Scientist: How does a nanobody cover a sheet where aromatic, aliphatic and charged side chains lie together? Burying oily surface helps, but polar groups that lose water need new partners. The target is a DUF3224 domain-containing protein from Kineosporia.

Its sequence is: MTEIVADFQVTRWDAEPYAEQDTVMSQVVVEKTFTGAISGTSTARVLTAQAKTGQGYVASERFEGTIDGRSGTLVYQHGGIMDDGDGSTFGTIVPGSGTGDLADLRGTVSFWHDEKGATVTLKLS

The starting nanobody is: QLQLVESGGGLVQAGGSMRLSCAASYNILDFTMGWHRQAPGKQRELVAKISGYSTDYADSVKGRFTISRDNTKNTVYLQMNSLKVEDTAVYYCAADTFILWAHYWGQGTQVTVSS

Co-folded model of the target and the binder:
Amino acid sequence: MTEIVADFQVTRWDAEPYAEQDTVMSQVVVEKTFTGAISGTSTARVLTAQAKTGQGYVASERFEGTIDGRSGTLVYQHGGIMDDGDGSTFGTIVPGSGTGDLADLRGTVSFWHDEKGATVTLKLS
Amino acid sequence: QLQLVESGGGLVQAGGSMRLSCAASYNILDFTMGWHRQAPGKQRELVAKISGYSTDYADSVKGRFTISRDNTKNTVYLQMNSLKVEDTAVYYCAADTFILWAHYWGQGTQVTVSS
């Protein structure tokens, strides 16, 4: 199993709320730029929920670029829950979604962040 | 990139009031927005944060400071009342969302409370 970690920055955040009562719910287009062992860009379609003490999201994301020297495109789907500071995430490469040198990639995708920034971790199987 | 620009700082007498503003370049509805401060020789500390409908304050400012947001202007405010000399610091706006897995800071605005 190969583990690849990279930094990214958000370059677009286009949010449209569709419920703003007790729990705020939005659909968001997110663009990211990755640097390092993963280099390229992605576009995600995201559904978010912001409650009083917790948050959640699900996302479907298409990457284009280079992963550890291998070029192509890749789709992964992921999400997360934050409950009063306790967070968990899930994510997986959609099997068969890769193109080019990424054609056979399989594995998990996870995200985390702190005050210094955000990273993505791929665990390839 | 999300950009955060603070304004409203300056000199104020003890007992006075001041309102800080933080303008964001993105829609901030899904962000946890906060104010931090750093006094000379001290570590940066959280002052107030707002996430969805929820607010939280440091004990030292409860009852005197109020964080609020105006989503139509993508702006967060810190209303500071009953100011004390101890509130003298550089105040920083911060934005965070677990969806981006990133934390953004403004450049800071000086607040000086004179006795």

Colleague: All structures and outcomes here are computed rather than measured. Numbering runs sequentially along each chain, without an antibody scheme. Each round makes replacements in the binder and is compared with the baseline, the best design so far.

Scientist: Is L29N something I'd regret ordering, binding-wise?

Colleague: Not really; predicted binding is about the same. In CDR1, Leu29 rests against the target's Pro17 and Val24, which the polar asparagine only grazes. Binder His103 meanwhile reaches target His113, perhaps compensating. A tie leaves the baseline in place.

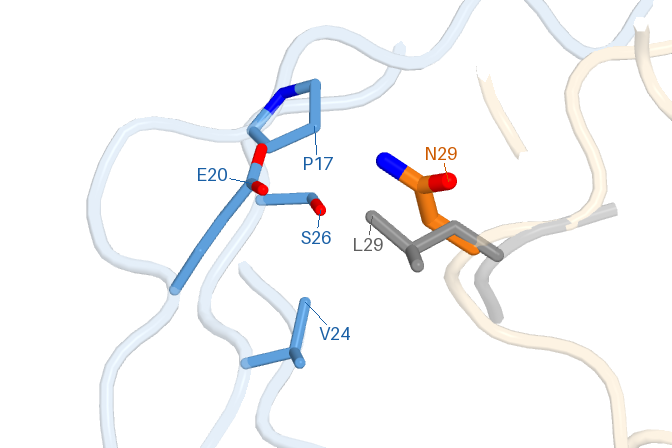
L29N, with the old side chain gray, the new one orange, and target Pro17, Glu20, Val24 and Ser26 blue. Dashes in these pictures mark polar contacts in a single prediction; a bond that most other predictions lack is treated as absent in the text.

Scientist: How would you tag D30Q with A102M: better, worse or tie?

Colleague: A predicted tie. CDR1's Asp30 hydrogen-bonds to target Ser26 and Thr48; glutamine keeps only the Ser26 bond. In CDR3, the longer Met102 reaches target Val10, Trp13 and His113, while binder Leu100 loses Val10 and Trp13. That looks like an exchange of nonpolar contacts.

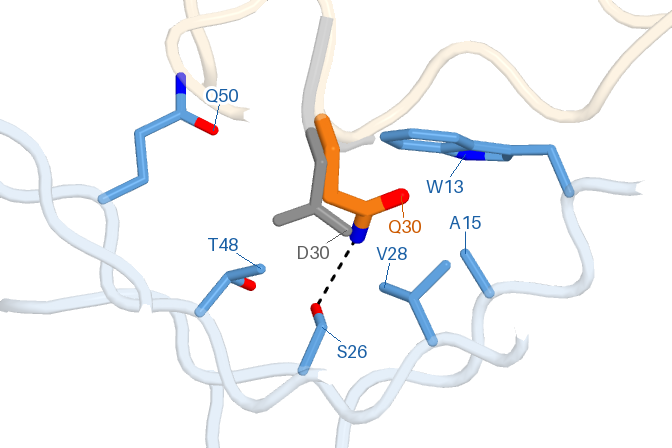
D30Q beside target Trp13, Ser26 and Thr48.

Scientist: Does F31P make this a weaker binder?

Colleague: Yes, weaker in the prediction, so Phe31 stays. Its ring lies against target Trp13, but the proline variant cannot be placed reliably. Losing the aromatic ring or constraining the CDR1 backbone could be responsible.

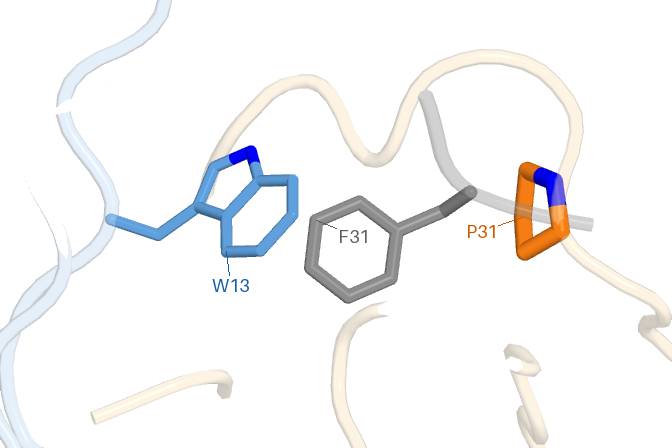
F31P beside target Trp13.

Scientist: Is N27I with D96G expected to increase affinity?

Colleague: No, a decrease is expected, and both are dropped. CDR1's Asn27 contacts target Ala15, and CDR3's Asp96 brushes target His113. The variant has no dependable modelled arrangement, so contacts cannot assign the blame.

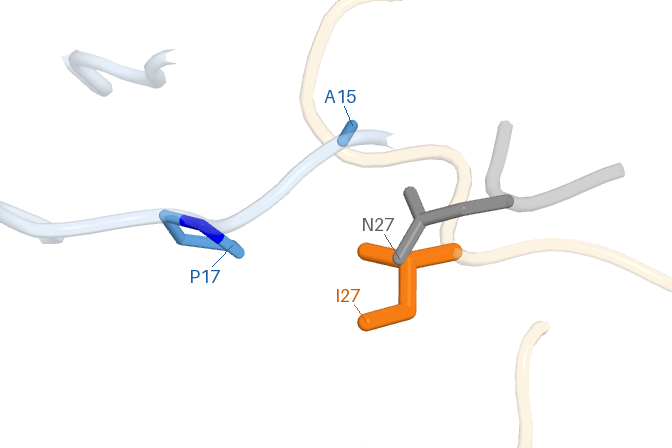
N27I beside target Ala15 and Pro17.

Scientist: Which way do you predict S51F with T97A shifts affinity?

Colleague: Neither way; it is likely unchanged. In CDR2, Ser51's hydrogen bond to target Gln50 gives way to phenylalanine packing, possibly an even trade. In CDR3, alanine loses Thr97's faint contact with target Trp13. Neither is kept.

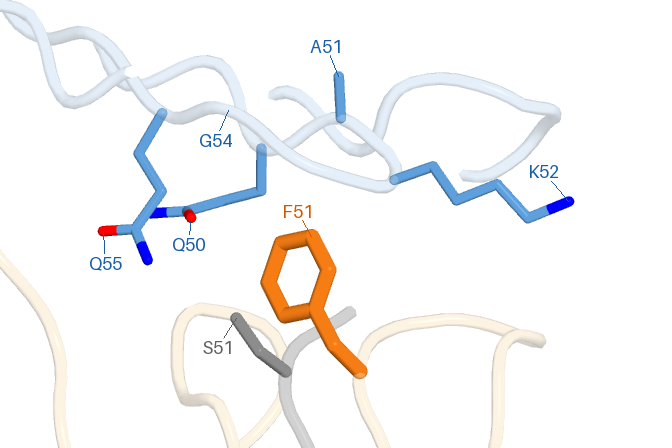
S51F beside target Gln50, Ala51 and Lys52.

Scientist: Would I regret ordering W101I?

Colleague: Not really; modelled binding holds level. CDR3's Trp101 spans target Phe8, Tyr57, Phe111, Trp112 and His113, whereas isoleucine retains only His113. The broad ring stays in the baseline, but apparently contributes less than its contacts suggest.

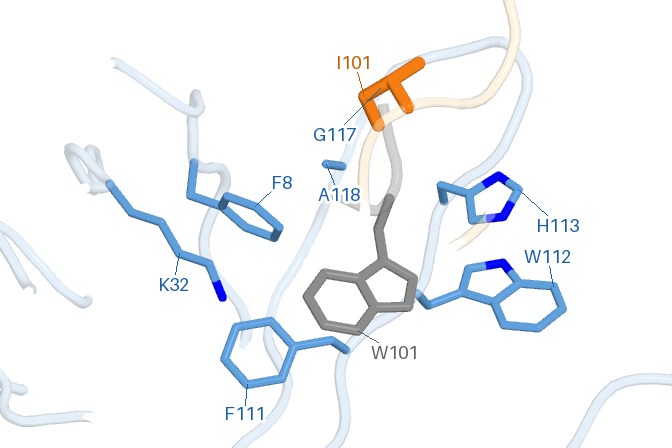
W101I beside target Phe8, Phe111, Trp112 and His113.

Scientist: Better, worse or tie for D96S?

Colleague: A computed tie. Asp96 only skims target His113, and serine finds no lasting partner, so this charge seems dispensable. The baseline stands.

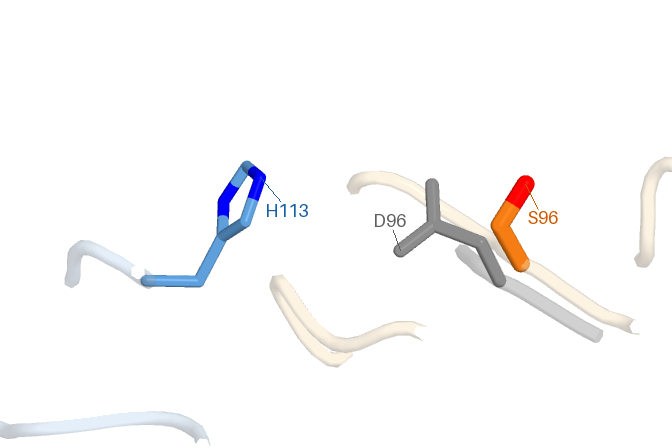
D96S beside target His113.

Scientist: Does D30T weaken binding?

Colleague: No, predicted binding is essentially unchanged. Threonine hydrogen-bonds to target Trp13 in place of aspartate's bonds to Ser26 and Thr48. That particular network appears optional, though Asp30 remains.

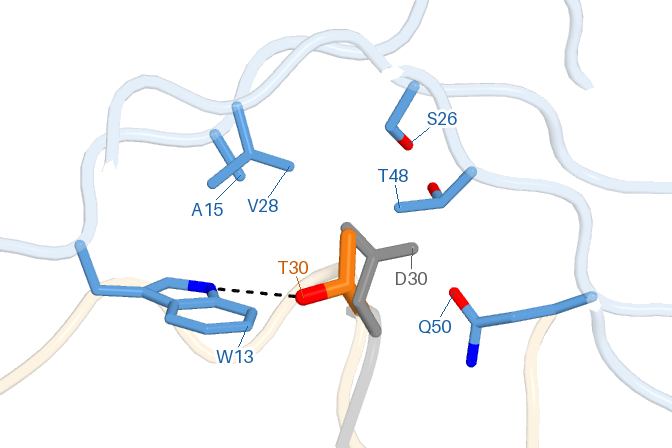
D30T beside target Trp13, Ser26 and Thr48.

Scientist: Should I expect higher affinity from D30A with W101R?

Colleague: No, little change is expected. Ala30 cannot form aspartate's side-chain hydrogen bonds and hardly reaches the target. Arg101 leaves the target's aromatic cluster and hydrogen-bonds to its Thr89. Neither original side chain seems essential, and the starting design remains the baseline.

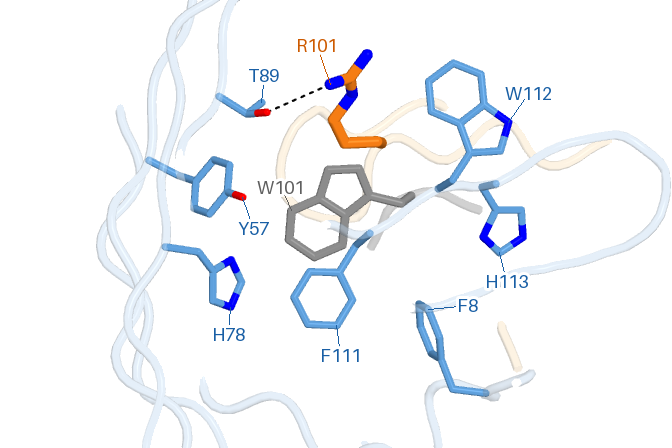
W101R beside target Tyr57, Thr89, Phe111 and Trp112.

Scientist: Predict the direction in which Y53G moves affinity.

Colleague: Neither direction; it likely stays put. CDR2's Tyr53 hydrogen-bonds to the backbone of target Glu20 and leans on Gln21 and Val24. Glycine makes no stable contact, so the contacts don't explain the tie. Tyr53 stays.

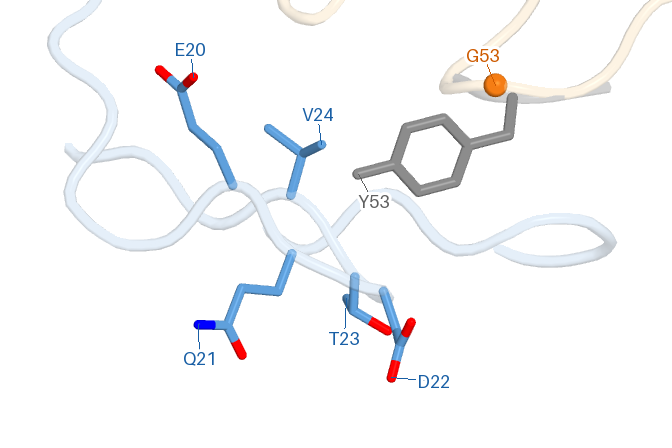
Y53G beside target Glu20, Gln21 and Val24.

Scientist: Is F31V with D96N an order I'd regret?

Colleague: Not really; predicted binding is similar, and neither is adopted. Val31 retains just a trace of phenylalanine's contact with target Trp13, while Asn96, like aspartate, grazes target His113. This hints that proline's trouble at binder position 31 goes beyond losing the aromatic ring.

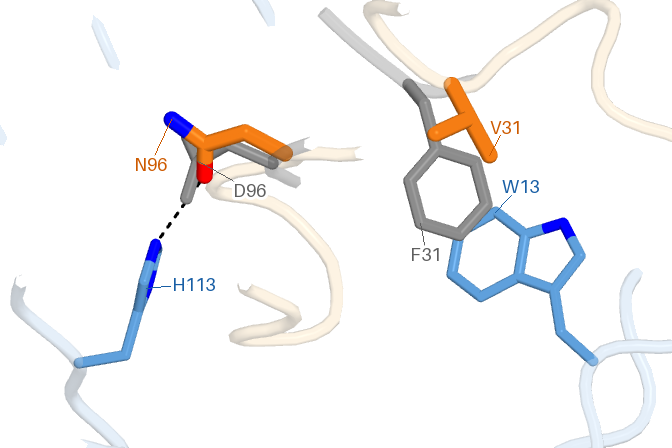
F31V and D96N beside target Trp13 and His113.

Scientist: Tag L100D for me: better, worse or tie.

Colleague: Better, by prediction, and it becomes the baseline. CDR3's Leu100 lies against target Val10 and Trp13. Aspartate instead forms a salt bridge with target Lys32, hydrogen-bonds to His78 and contacts Phe111. Pairing with the lysine plausibly outweighs both the lost nonpolar contact and the like charge of nearby target Glu61.

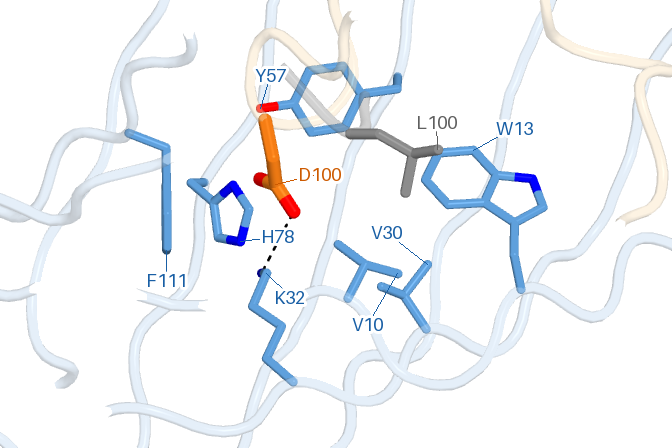
L100D beside target Val10, Trp13, Lys32, His78 and Phe111.

Scientist: Does H103T make that baseline a weaker binder?

Colleague: Yes, it is predicted to be weaker, so CDR3 keeps His103. Both residues sit against target His113 and make a backbone hydrogen bond with it, leaving the decline unexplained by contacts.

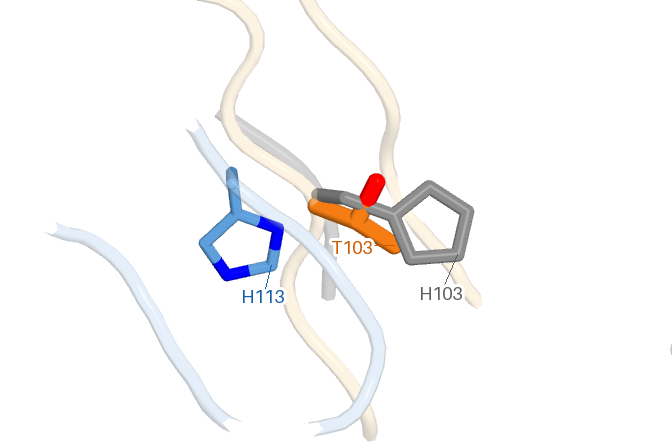
H103T beside target His113.

Scientist: Is L29I with I99V expected to raise affinity?

Colleague: Yes, an increase is expected, and both carry forward. Ile29 contacts target Val24, where leucine touches Pro17 and makes a backbone hydrogen bond with Gln50. In CDR3, the smaller Val99 keeps target Trp13, Val46 and Tyr57 but releases Thr48. Binder Gln1 and Tyr26 gain hydrogen bonds to the target backbone. The altered shapes may seat the binder better, but neither replacement can be credited alone.

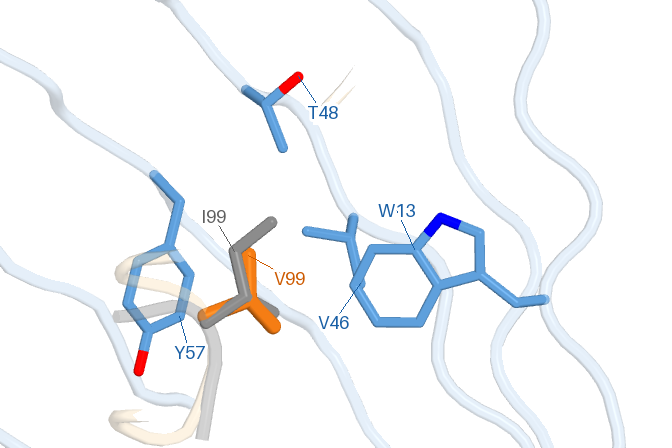
I99V beside target Trp13, Val46, Thr48 and Tyr57.

Scientist: Which way should W101R shift affinity on this baseline?

Colleague: Neither; predicted affinity is about level, and Trp101 stays. It now covers target Met82, Gly87, Thr89 and Trp112, while arginine keeps only Trp112. Again, the position seems tolerant of very different chemistry.

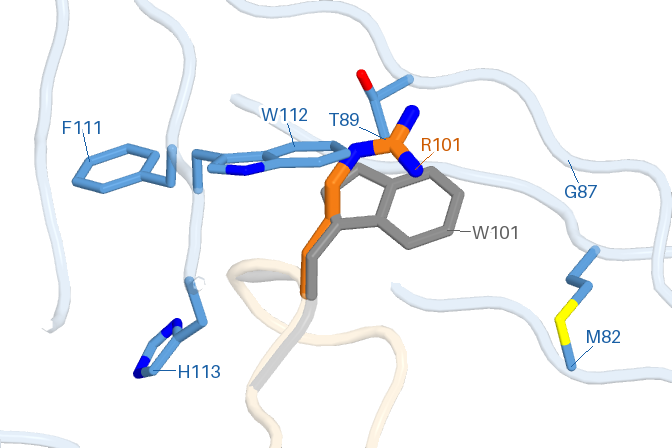
W101R beside target Met82, Gly87, Thr89 and Trp112.

Scientist: Would I regret ordering D100I?

Colleague: Probably; predicted binding gets far worse. Isoleucine settles against target Phe8 and Val10, giving up the salt bridge to Lys32 and a backbone hydrogen bond with His113. Both leucine and isoleucine trail aspartate, suggesting that charge pairing matters more here than nonpolar bulk. Asp100 stays.

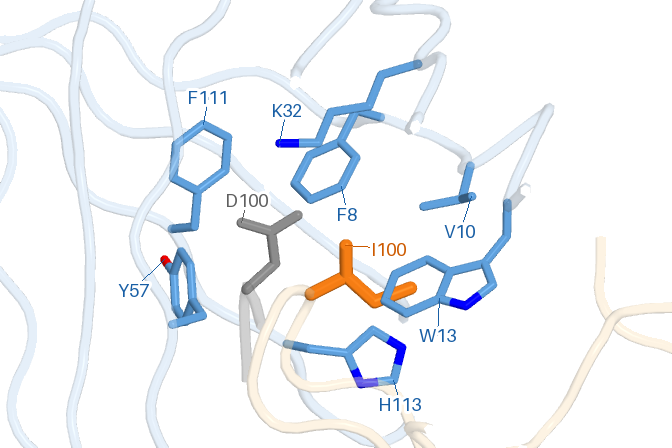
D100I beside target Phe8, Val10, Lys32 and His113.

Scientist: Is F31L with T97A better, worse or a tie?

Colleague: Worse, as modelled, so neither is kept. Both positions contact target Trp13 before and after, but hydrogen bonds from binder Asp30 to target Ser26 and binder Tyr53 to target Glu20 disappear. Smaller side chains might let the loops shift, though Val31 and Ala97 each appear in earlier ties, so the cause is uncertain.

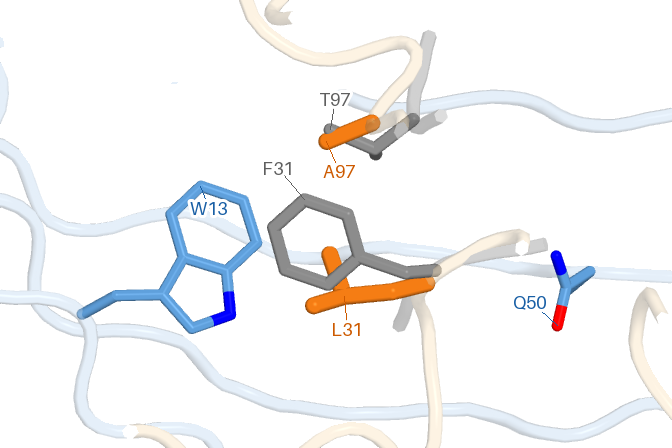
F31L and T97A beside target Trp13 and Gln50.

Scientist: Does G52A give a weaker binder?

Colleague: No, a stronger one is predicted, and it becomes the baseline. CDR2's Gly52 scarcely meets target Val24, and alanine adds only a light touch on Gln50. Elsewhere, binder Leu2 gains target Val10 and Trp13, and binder Ile29 gains target Pro17, while the Gln1 and Tyr26 bonds gained earlier vanish. Alanine may help by restricting the loop's flexibility; its own contacts explain little.

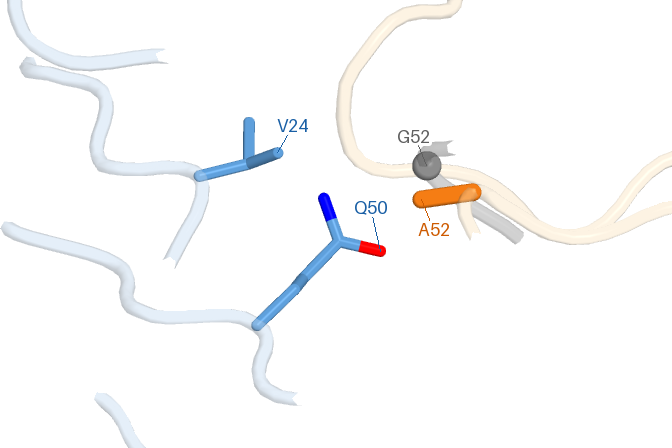
G52A beside target Val24 and Gln50.

Scientist: Which design ranks best overall?

Colleague: The one carrying L29I, G52A, I99V and L100D. It is predicted to bind far better than the start, with a confidently modelled interface.

Its sequence is: QLQLVESGGGLVQAGGSMRLSCAASYNIIDFTMGWHRQAPGKQRELVAKISAYSTDYADSVKGRFTISRDNTKNTVYLQMNSLKVEDTAVYYCAADTFVDWAHYWGQGTQVTVSS

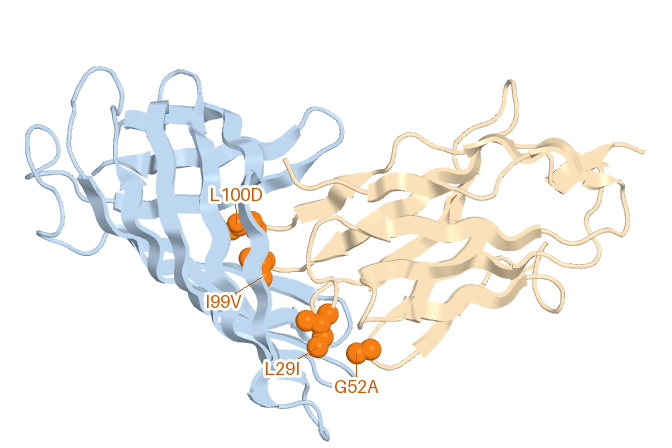
The whole final complex, with the target pale blue, the binder pale orange and side chains that differ from the start as orange spheres.

Scientist: So what does this target want from a binder?

Colleague: Most clearly, the predictions favor aspartate at binder position 100, paired with target Lys32. Around it they favor nonpolar cover: binder Phe98 on target Tyr57 and Met82, binder Val99 on target Trp13, Val46 and Tyr57, and binder Phe31 on target Trp13. Phe98 is never varied, so its role rests on contacts alone. They also favor the branched Ile29 and Val99 as a pair, alanine over glycine at binder position 52, and binder His103 against target His113.

Binder positions 30, 53 and 101 contact the target but tolerate the replacements tried. The predictions argue against an aliphatic residue at 100, proline at 31, threonine at 103, and the combinations N27I with D96G and F31L with T97A.